# Fitting a nanobody to a helical site on a Haloechinothrix amidase

The site on this Haloechinothrix amidase posed a mixed chemical problem: its helices carried leucines and other nonpolar side chains alongside arginines and glutamates. A binder had to cover the greasy surface without shutting charged groups away from water or leaving them unpaired.

The target sequence, possibly just one domain of the enzyme: MSTLSELTCLVLGRPGPHASEEQLAGYFEKVATVHNRLAKEARTVTERETELALAGRIRDRAARLSASAMPVVASH

The starting nanobody (VHH), 121 residues long: QVQLQESGGGVVGPGGSLRLACAFSGRLDDYLIVAWFRQTPGEERDFVAAIKIRSNRTSYGDFVEGRFTITRDNAKNTVNLQMNFLKPEDTADYYCAAIKKDGDGGLLVYWGQGTQVTVSS

Co-folded model of the target and the binder:
């Protein structure tokens, strides 16, 4: 299974609307990881930078979801 | 509103060929990936082929064994699946799917309605 086919299957099998924030965060981490692998396989600088940028944005979304899923102690 | 629609399915004998098309109402360059999946009754959708729109890099399911080719056609704003040397086991509903960036670090997924391919003697 190629990295492209893995990404395609992963995105098309995304968690449903009832998925927890923790499940969504885990999903987005997997997607970002696959984009990082696509960057390693890239044949041009532009393609590599595009994949790294996508991976970064997706991982940031995962981090925001993980922060929301954890108990947050209010500042004093 | 319909974002993509499949066409080109039909009935063909073993060893025959068919050409499927996935037509888009919006610009093809707005998409990241376009893919074909297939499904037989009672089974999950099976990966057939994908194309990364900007790079034209492609990938195929193992069962394709070099018999199918996915291409983009900018003039017709379509993604096509050329299927050669068809076998009875290729009989299925064929679905086009597309993946688009949503502008907030997420992804949008669109599916077509499907087109039936039947390979029979």
């Amino acid at each position: 299974m190629s990295t492209l086919s893995e990404l395609t299957c992963l995105v098309l099998g995304r968690p449903g609307p009832h998925a927890s924030e923790e499940q969504l965060a885990g999903y987005f981490e997997k997607v970002a990881t696959v984009h990082n692998r696509l960057a390693k396989e890239a044949r041009t600088v532009t393609e590599r930078e595009t994949e790294l940028a996508l991976a970064g944005r997706i991982r940031d979304r995962a981090a925001r979801l993980s922060a929301s899923a954890m108990p947050v102690v209010a500042s004093h | 509103q319909v974002q993509l629609q499949e066409s080109g399915g039909g009935v063909v004998g073993p060893g025959g060929s068919l050409r499927l098309a996935c037509a888009f109402s919006g610009r093809l360059d707005d998409y990241l990936i376009v893919a074909w999946f297939r499904q037989t009754p009672g089974e999950e959708r099976d990966f057939v082929a994908a194309i990364k729109i900007r790079s034209n890099r492609t990938s195929y399911g193992d069962f394709v064994e070099g018999r199918f080719t996915i291409t983009r056609d900018n003039a017709k704003n379509t993604v096509n699946l050329q299927m050669n040397f068809l076998k009875p086991e290729d009989t299925a509903d064929y679905y086009c799917a597309a993946i688009k960036k949503d502008g907030d670090g997420g992804l949008l997924v669109y599916w077509g309605q499907g087109t039936q391919v039947t390979v029979s003697s």

Every structure and binding effect here was computed by a model, not measured. Numbering runs sequentially along each chain, without an antibody numbering scheme. Each variant was compared with its parent, the best design up to that point.

## S59I

Ser59 in the binder's CDR2 hydrogen-bonded to target Ser2 and lay against target Leu4. In simulations of the complex, S59I was predicted to bind less favorably than the parent and was dropped. The model could not place it reliably, though losing the hydroxyl was a plausible cause.

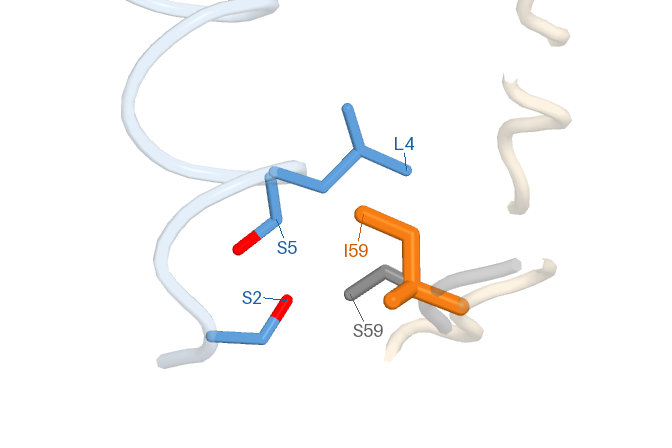
S59I near target Ser2, Leu4 and Ser5, with the old side chain gray, the new one orange and target residues blue. Here and below, any dashes link polar atoms that lie close in one sampled model; the text counts only contacts that most of the models share.

## G106R

Gly106 in CDR3 only grazed target Arg61. The predicted binding outlook for G106R was negative, so glycine stayed. No dependable pose emerged, but another positive charge near that arginine may have been repelled.

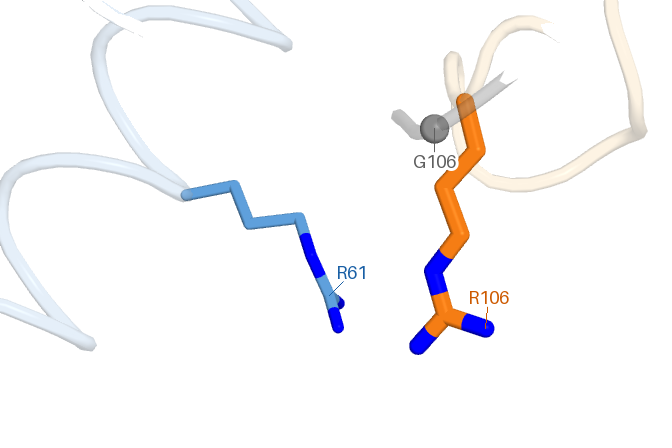
G106R beside target Arg61.

## R54S

The binder's Arg54, in CDR2, had no lasting contact with the target. Carrying R54S, the modelled complex appeared more stable, and this variant became the parent. Serine made no steady contact either, although neighboring Ser55 now touched target Glu47. The benefit was probably indirect, perhaps from the loop settling differently without a bulky side chain.

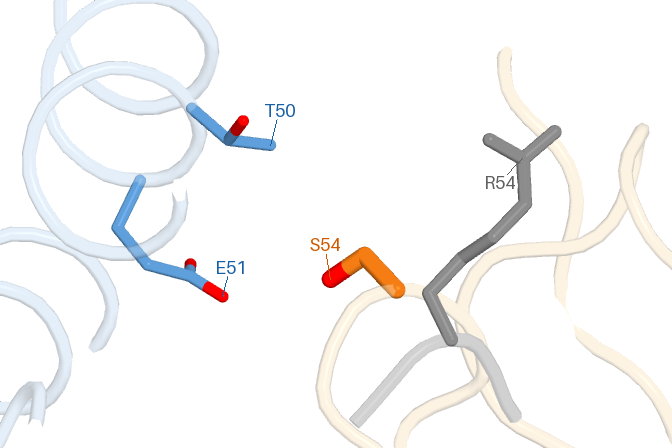
R54S with target Thr50 and Glu51.

## D102R

Asp102 in CDR3 formed a salt bridge with target Arg61 and a backbone hydrogen bond with target Arg57. D102R was predicted to bind far less strongly than the parent and was discarded. Its pose was uncertain, but reversing the charge presumably turned attraction to Arg61 into repulsion.

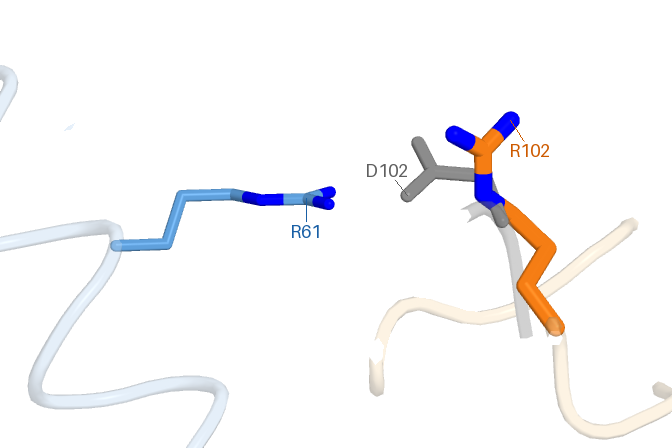
D102R beside target Arg61.

## D104G

Asp104, further along CDR3, engaged target Arg61 and Arg64 through salt bridges and backbone hydrogen bonds. The model suggested that D104G lowered affinity, so aspartate stayed. Glycine kept no steady contact, and binder Ser55 lost touch with target Glu47. Removing negative charge beside these arginines was the likely cost, possibly along with a floppier loop.

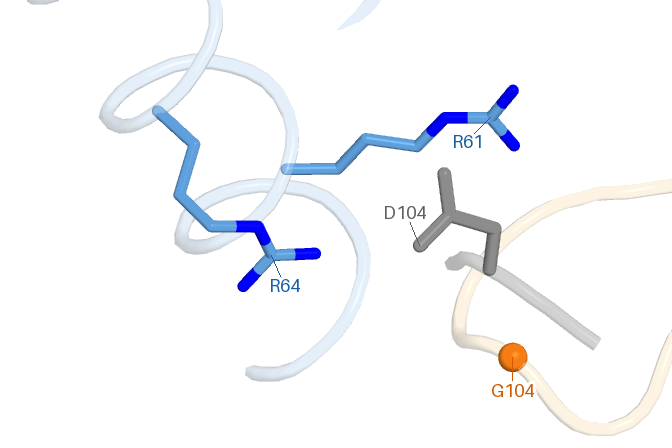
D104G with target Arg61 and Arg64.

## G105T

Gly105 in CDR3 brushed target Arg57, Ile58 and Arg61. In simulations, G105T was predicted to bind less favorably than the parent and was not kept. Threonine rested against target Arg57 and Arg61, and binder Asp104 also settled against target Arg57. However, Asp104 lost its salt bridge to target Arg64, and the binder's Ser55 contact disappeared. The added side chain seemed to disturb its neighbors more than it helped.

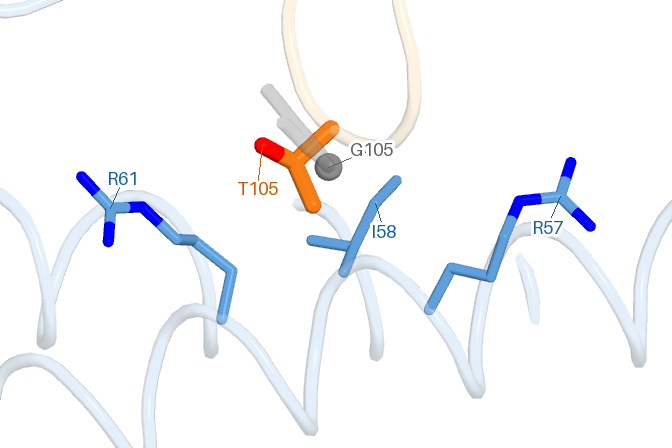
G105T among target Arg57, Ile58 and Arg61.

## L32N

Leu32 in CDR1 lay against target Leu54. The computed binding outlook for L32N was about neutral, and the parent stood. Asparagine gave up the leucine contact and hydrogen-bonded to target His35, apparently an even trade of nonpolar for polar contact.

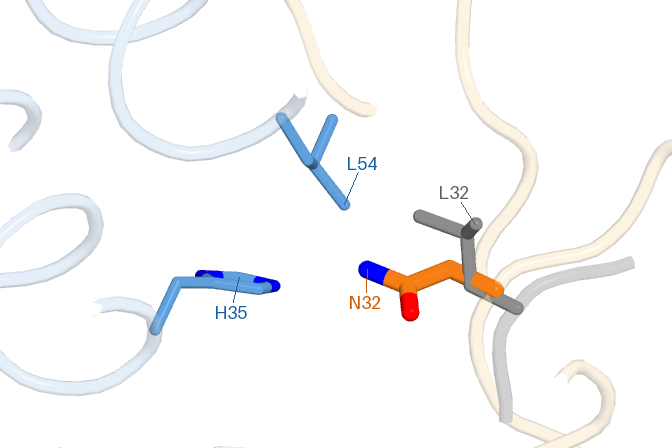
L32N with target His35 and Leu54.

## V109M

Val109 in CDR3 touched target Leu12. With V109M, the modelled complex appeared more stable, and the substitution was carried forward alongside R54S. Methionine covered both Val11 and Leu12 of the target, and binder Ile99 gained contact with target Thr8, although binder Ser55 and Ala97 lost their contacts. The longer, flexible side chain probably fitted this nonpolar patch more fully.

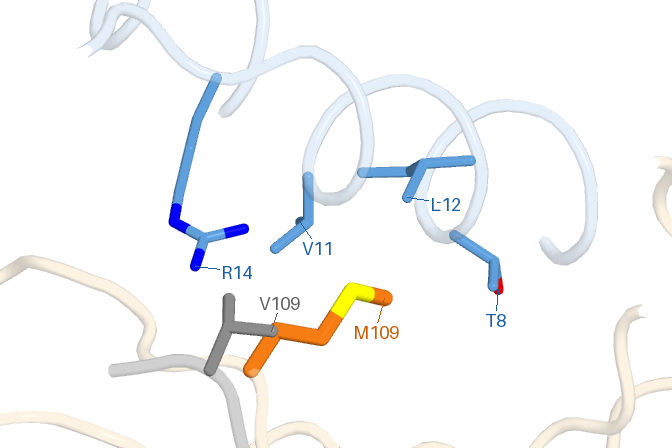
V109M near target Thr8, Val11, Leu12 and Arg14.

## G105L

In the new parent, Gly105 skimmed target Phe28, Arg57, Ile58 and Arg61. G105L was predicted to bind less strongly and was set aside. Leucine leaned on target Arg57 and Ile58, but binder Lys101 left target Leu54, and the Asp102–Arg61 and Asp104–Arg64 salt bridges to the target broke. As with threonine, bulk here seemed to pull the loop's aspartates out of position.

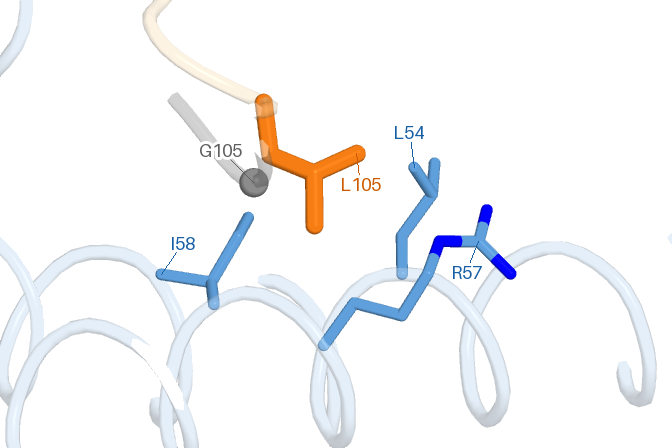
G105L with target Leu54, Arg57 and Ile58.

## I33M

Ile33 in CDR1 sat against target Leu4 and Leu7. The model suggested that I33M left affinity far lower, so isoleucine remained. No trustworthy pose was available to explain this. One possibility was that the site needed isoleucine's compact shape, branched close to the backbone.

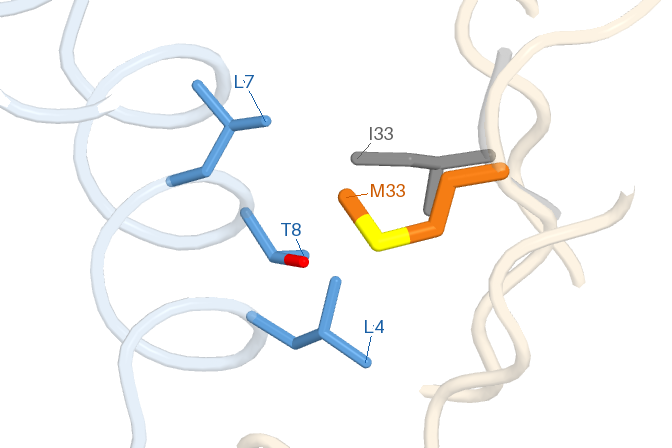
I33M near target Leu4, Leu7 and Thr8.

## M109L

The binder's Met109 covered target Val11 and Leu12. In simulations, M109L was predicted to bind less favorably than the parent, and methionine was retained. Leucine touched the same residues plus target Arg14, so the contacts alone did not explain the drop. An unbranched chain may simply have fitted better than either valine or leucine.

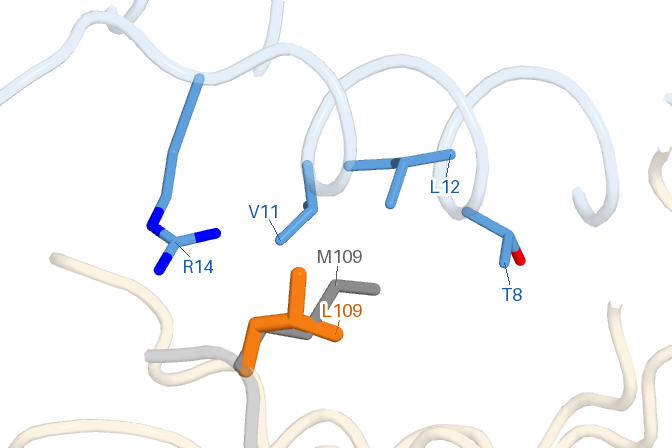
M109L near target Thr8, Val11, Leu12 and Arg14.

## G106D

Gly106 in CDR3 made only glancing contact with target Phe28 and Arg61. The predicted binding outlook for G106D was strongly positive, and it joined the parent. Aspartate formed a salt bridge with target Arg14 and lay against Phe28, while binder Leu107 gained contact with target Leu7. The carboxylate probably helped anchor the loop among the target's arginines, which also fitted the poor showing of arginine at this position.

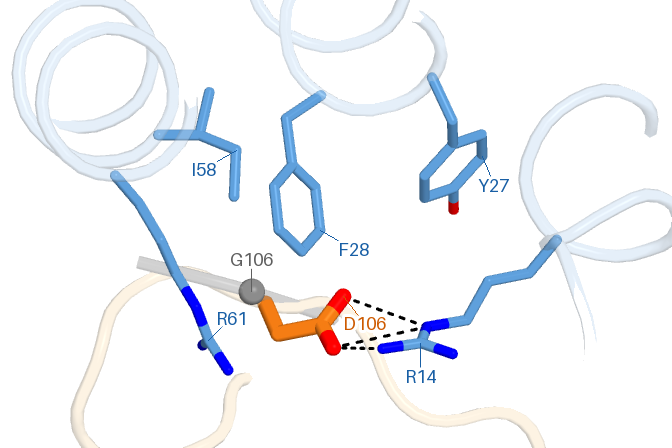
G106D among target Arg14, Tyr27, Phe28, Ile58 and Arg61.

## R57N

The binder's Arg57, in CDR2, hydrogen-bonded to the backbone of target Glu41 and lay against the like-charged target Arg43. Carrying R57N, the modelled complex appeared about as stable as the parent, which was kept. Asparagine only brushed target Leu4 and Arg43, while binder Ser54 gained a hydrogen bond to target Glu47. That bond and the relief of repulsion may have offset the lost contacts.

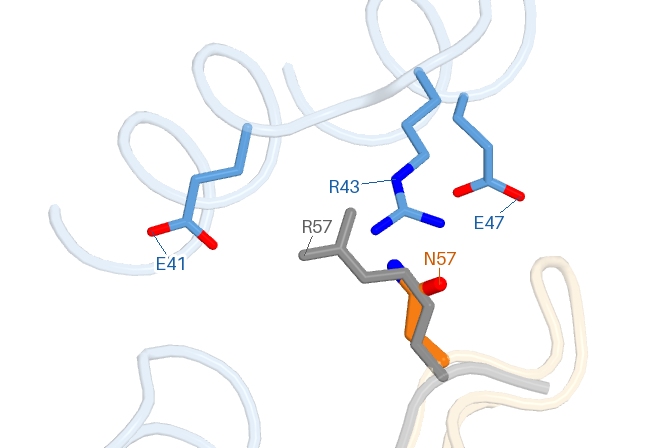
R57N with target Glu41, Arg43 and Glu47.

## I33L

The binder's Ile33 still rested on target Leu4 and Leu7. I33L was predicted to bind less strongly than the parent and was dropped. Leucine touched target Thr8 instead of those leucines. Since moving a branch by one carbon was enough to cause this, and methionine had also fared poorly, shape seemed to matter beyond hydrophobicity.

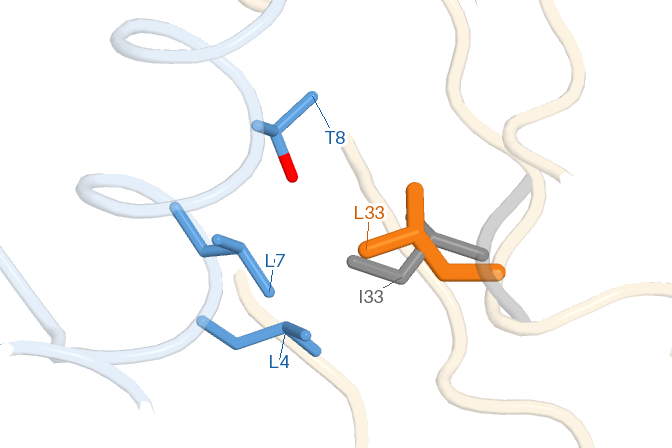
I33L near target Leu4, Leu7 and Thr8.

## D106E

The binder's Asp106 paired with target Arg14 and touched Phe28. The model suggested that D106E lowered affinity, so aspartate stayed. Glutamate kept those contacts and also bridged to target Arg61, and the backbone of binder Gly103 hydrogen-bonded to target Arg57. Meanwhile, binder Asp102 lost its salt bridge to Arg61, and Asp104 lost its backbone hydrogen bond and packing there. The longer acid apparently competed with its own neighbors for that arginine.

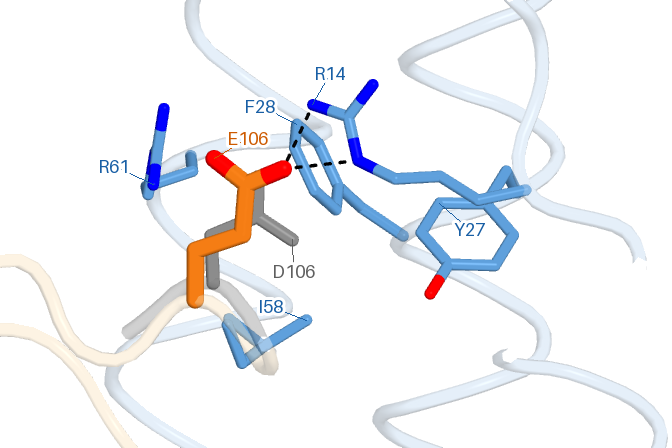
D106E among target Arg14, Tyr27, Phe28, Ile58 and Arg61.

## L32Y

In this parent, the binder's Leu32 made only faint contact with target Leu7. In simulations, L32Y was predicted to bind more favorably and was adopted. Tyrosine nestled against target Leu7, His35, Glu51 and Leu54, hydrogen-bonding to His35 and Glu51. Binder Ser54 gained a hydrogen bond to target Glu47, though binder Asp104 lost its backbone bond and packing with target Arg61. Tyrosine probably helped by combining the nonpolar surface and polar group that leucine and asparagine had offered separately.

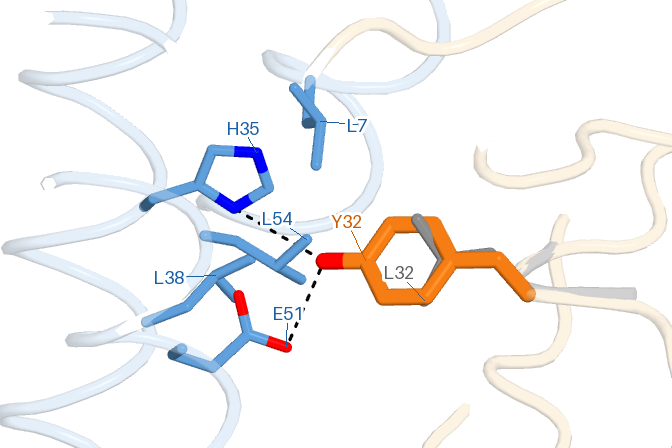
L32Y among target Leu7, His35, Leu38, Glu51 and Leu54.

## D104E

The binder's Asp104 still formed salt bridges with target Arg61 and Arg64. The computed binding outlook for D104E was roughly neutral, and the parent was retained. Glutamate merely grazed target Arg57 and Arg61, so the contacts did not explain the tie. Given the decline with glycine, nearby negative charge may have mattered more than exact pairing.

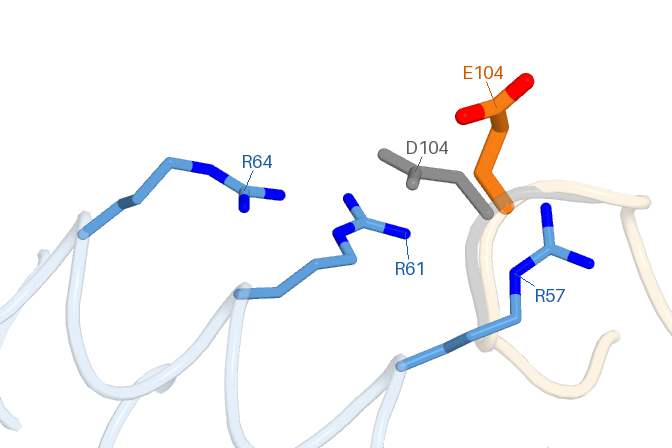
D104E with target Arg57, Arg61 and Arg64.

## The resulting design

The best design overall was L32Y+R54S+G106D+V109M. It was predicted to bind far better than the starting nanobody, and its interface was modelled with confidence.

Final sequence: QVQLQESGGGVVGPGGSLRLACAFSGRLDDYYIVAWFRQTPGEERDFVAAIKISSNRTSYGDFVEGRFTITRDNAKNTVNLQMNFLKPEDTADYYCAAIKKDGDGDLLMYWGQGTQVTVSS

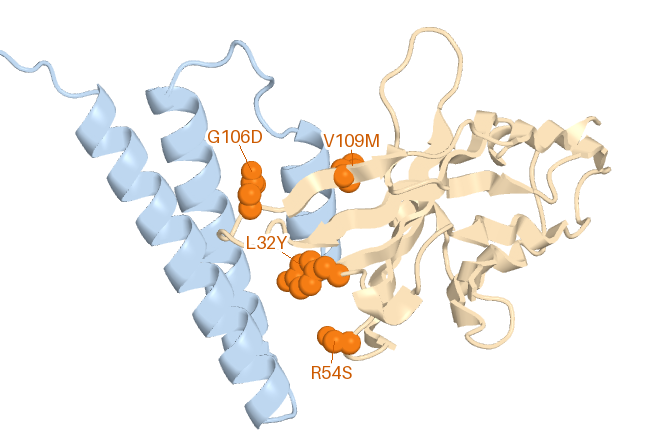
The whole final complex, with the target pale blue, the binder pale orange and side chains that differ from the start as orange spheres.

## What the predictions favored for this target

The target's helical stretch from Leu4 to Leu12 called for closely fitted nonpolar side chains. The predictions favored isoleucine at binder position 33 and methionine at 109, with leucine an inferior replacement at both. Binder Phe37, Phe47, Ala50, Ile99, Leu107 and Trp111 completed this surface but were never varied.

The target's Arg14, Arg61 and Arg64 favored an acidic CDR3: aspartate at 102, aspartate or glutamate at 104, and the shorter aspartate at 106. Between them, position 105 did best as glycine.

Where the target mixed nonpolar and polar groups, around His35 and Glu51, the predictions favored tyrosine at binder position 32. In CDR2, they preferred serine at 54 and 59 and accepted either arginine or asparagine at 57, while the untested Lys52 paired with target Glu47 and Glu51.

The changes to avoid, on these predictions, were positive charge at binder positions 102 or 106, loss of the acid at 104, bulk at 105 and reshaping of Ile33. Extra contacts at one position were no sure gain, especially when they displaced a neighbor's salt bridge.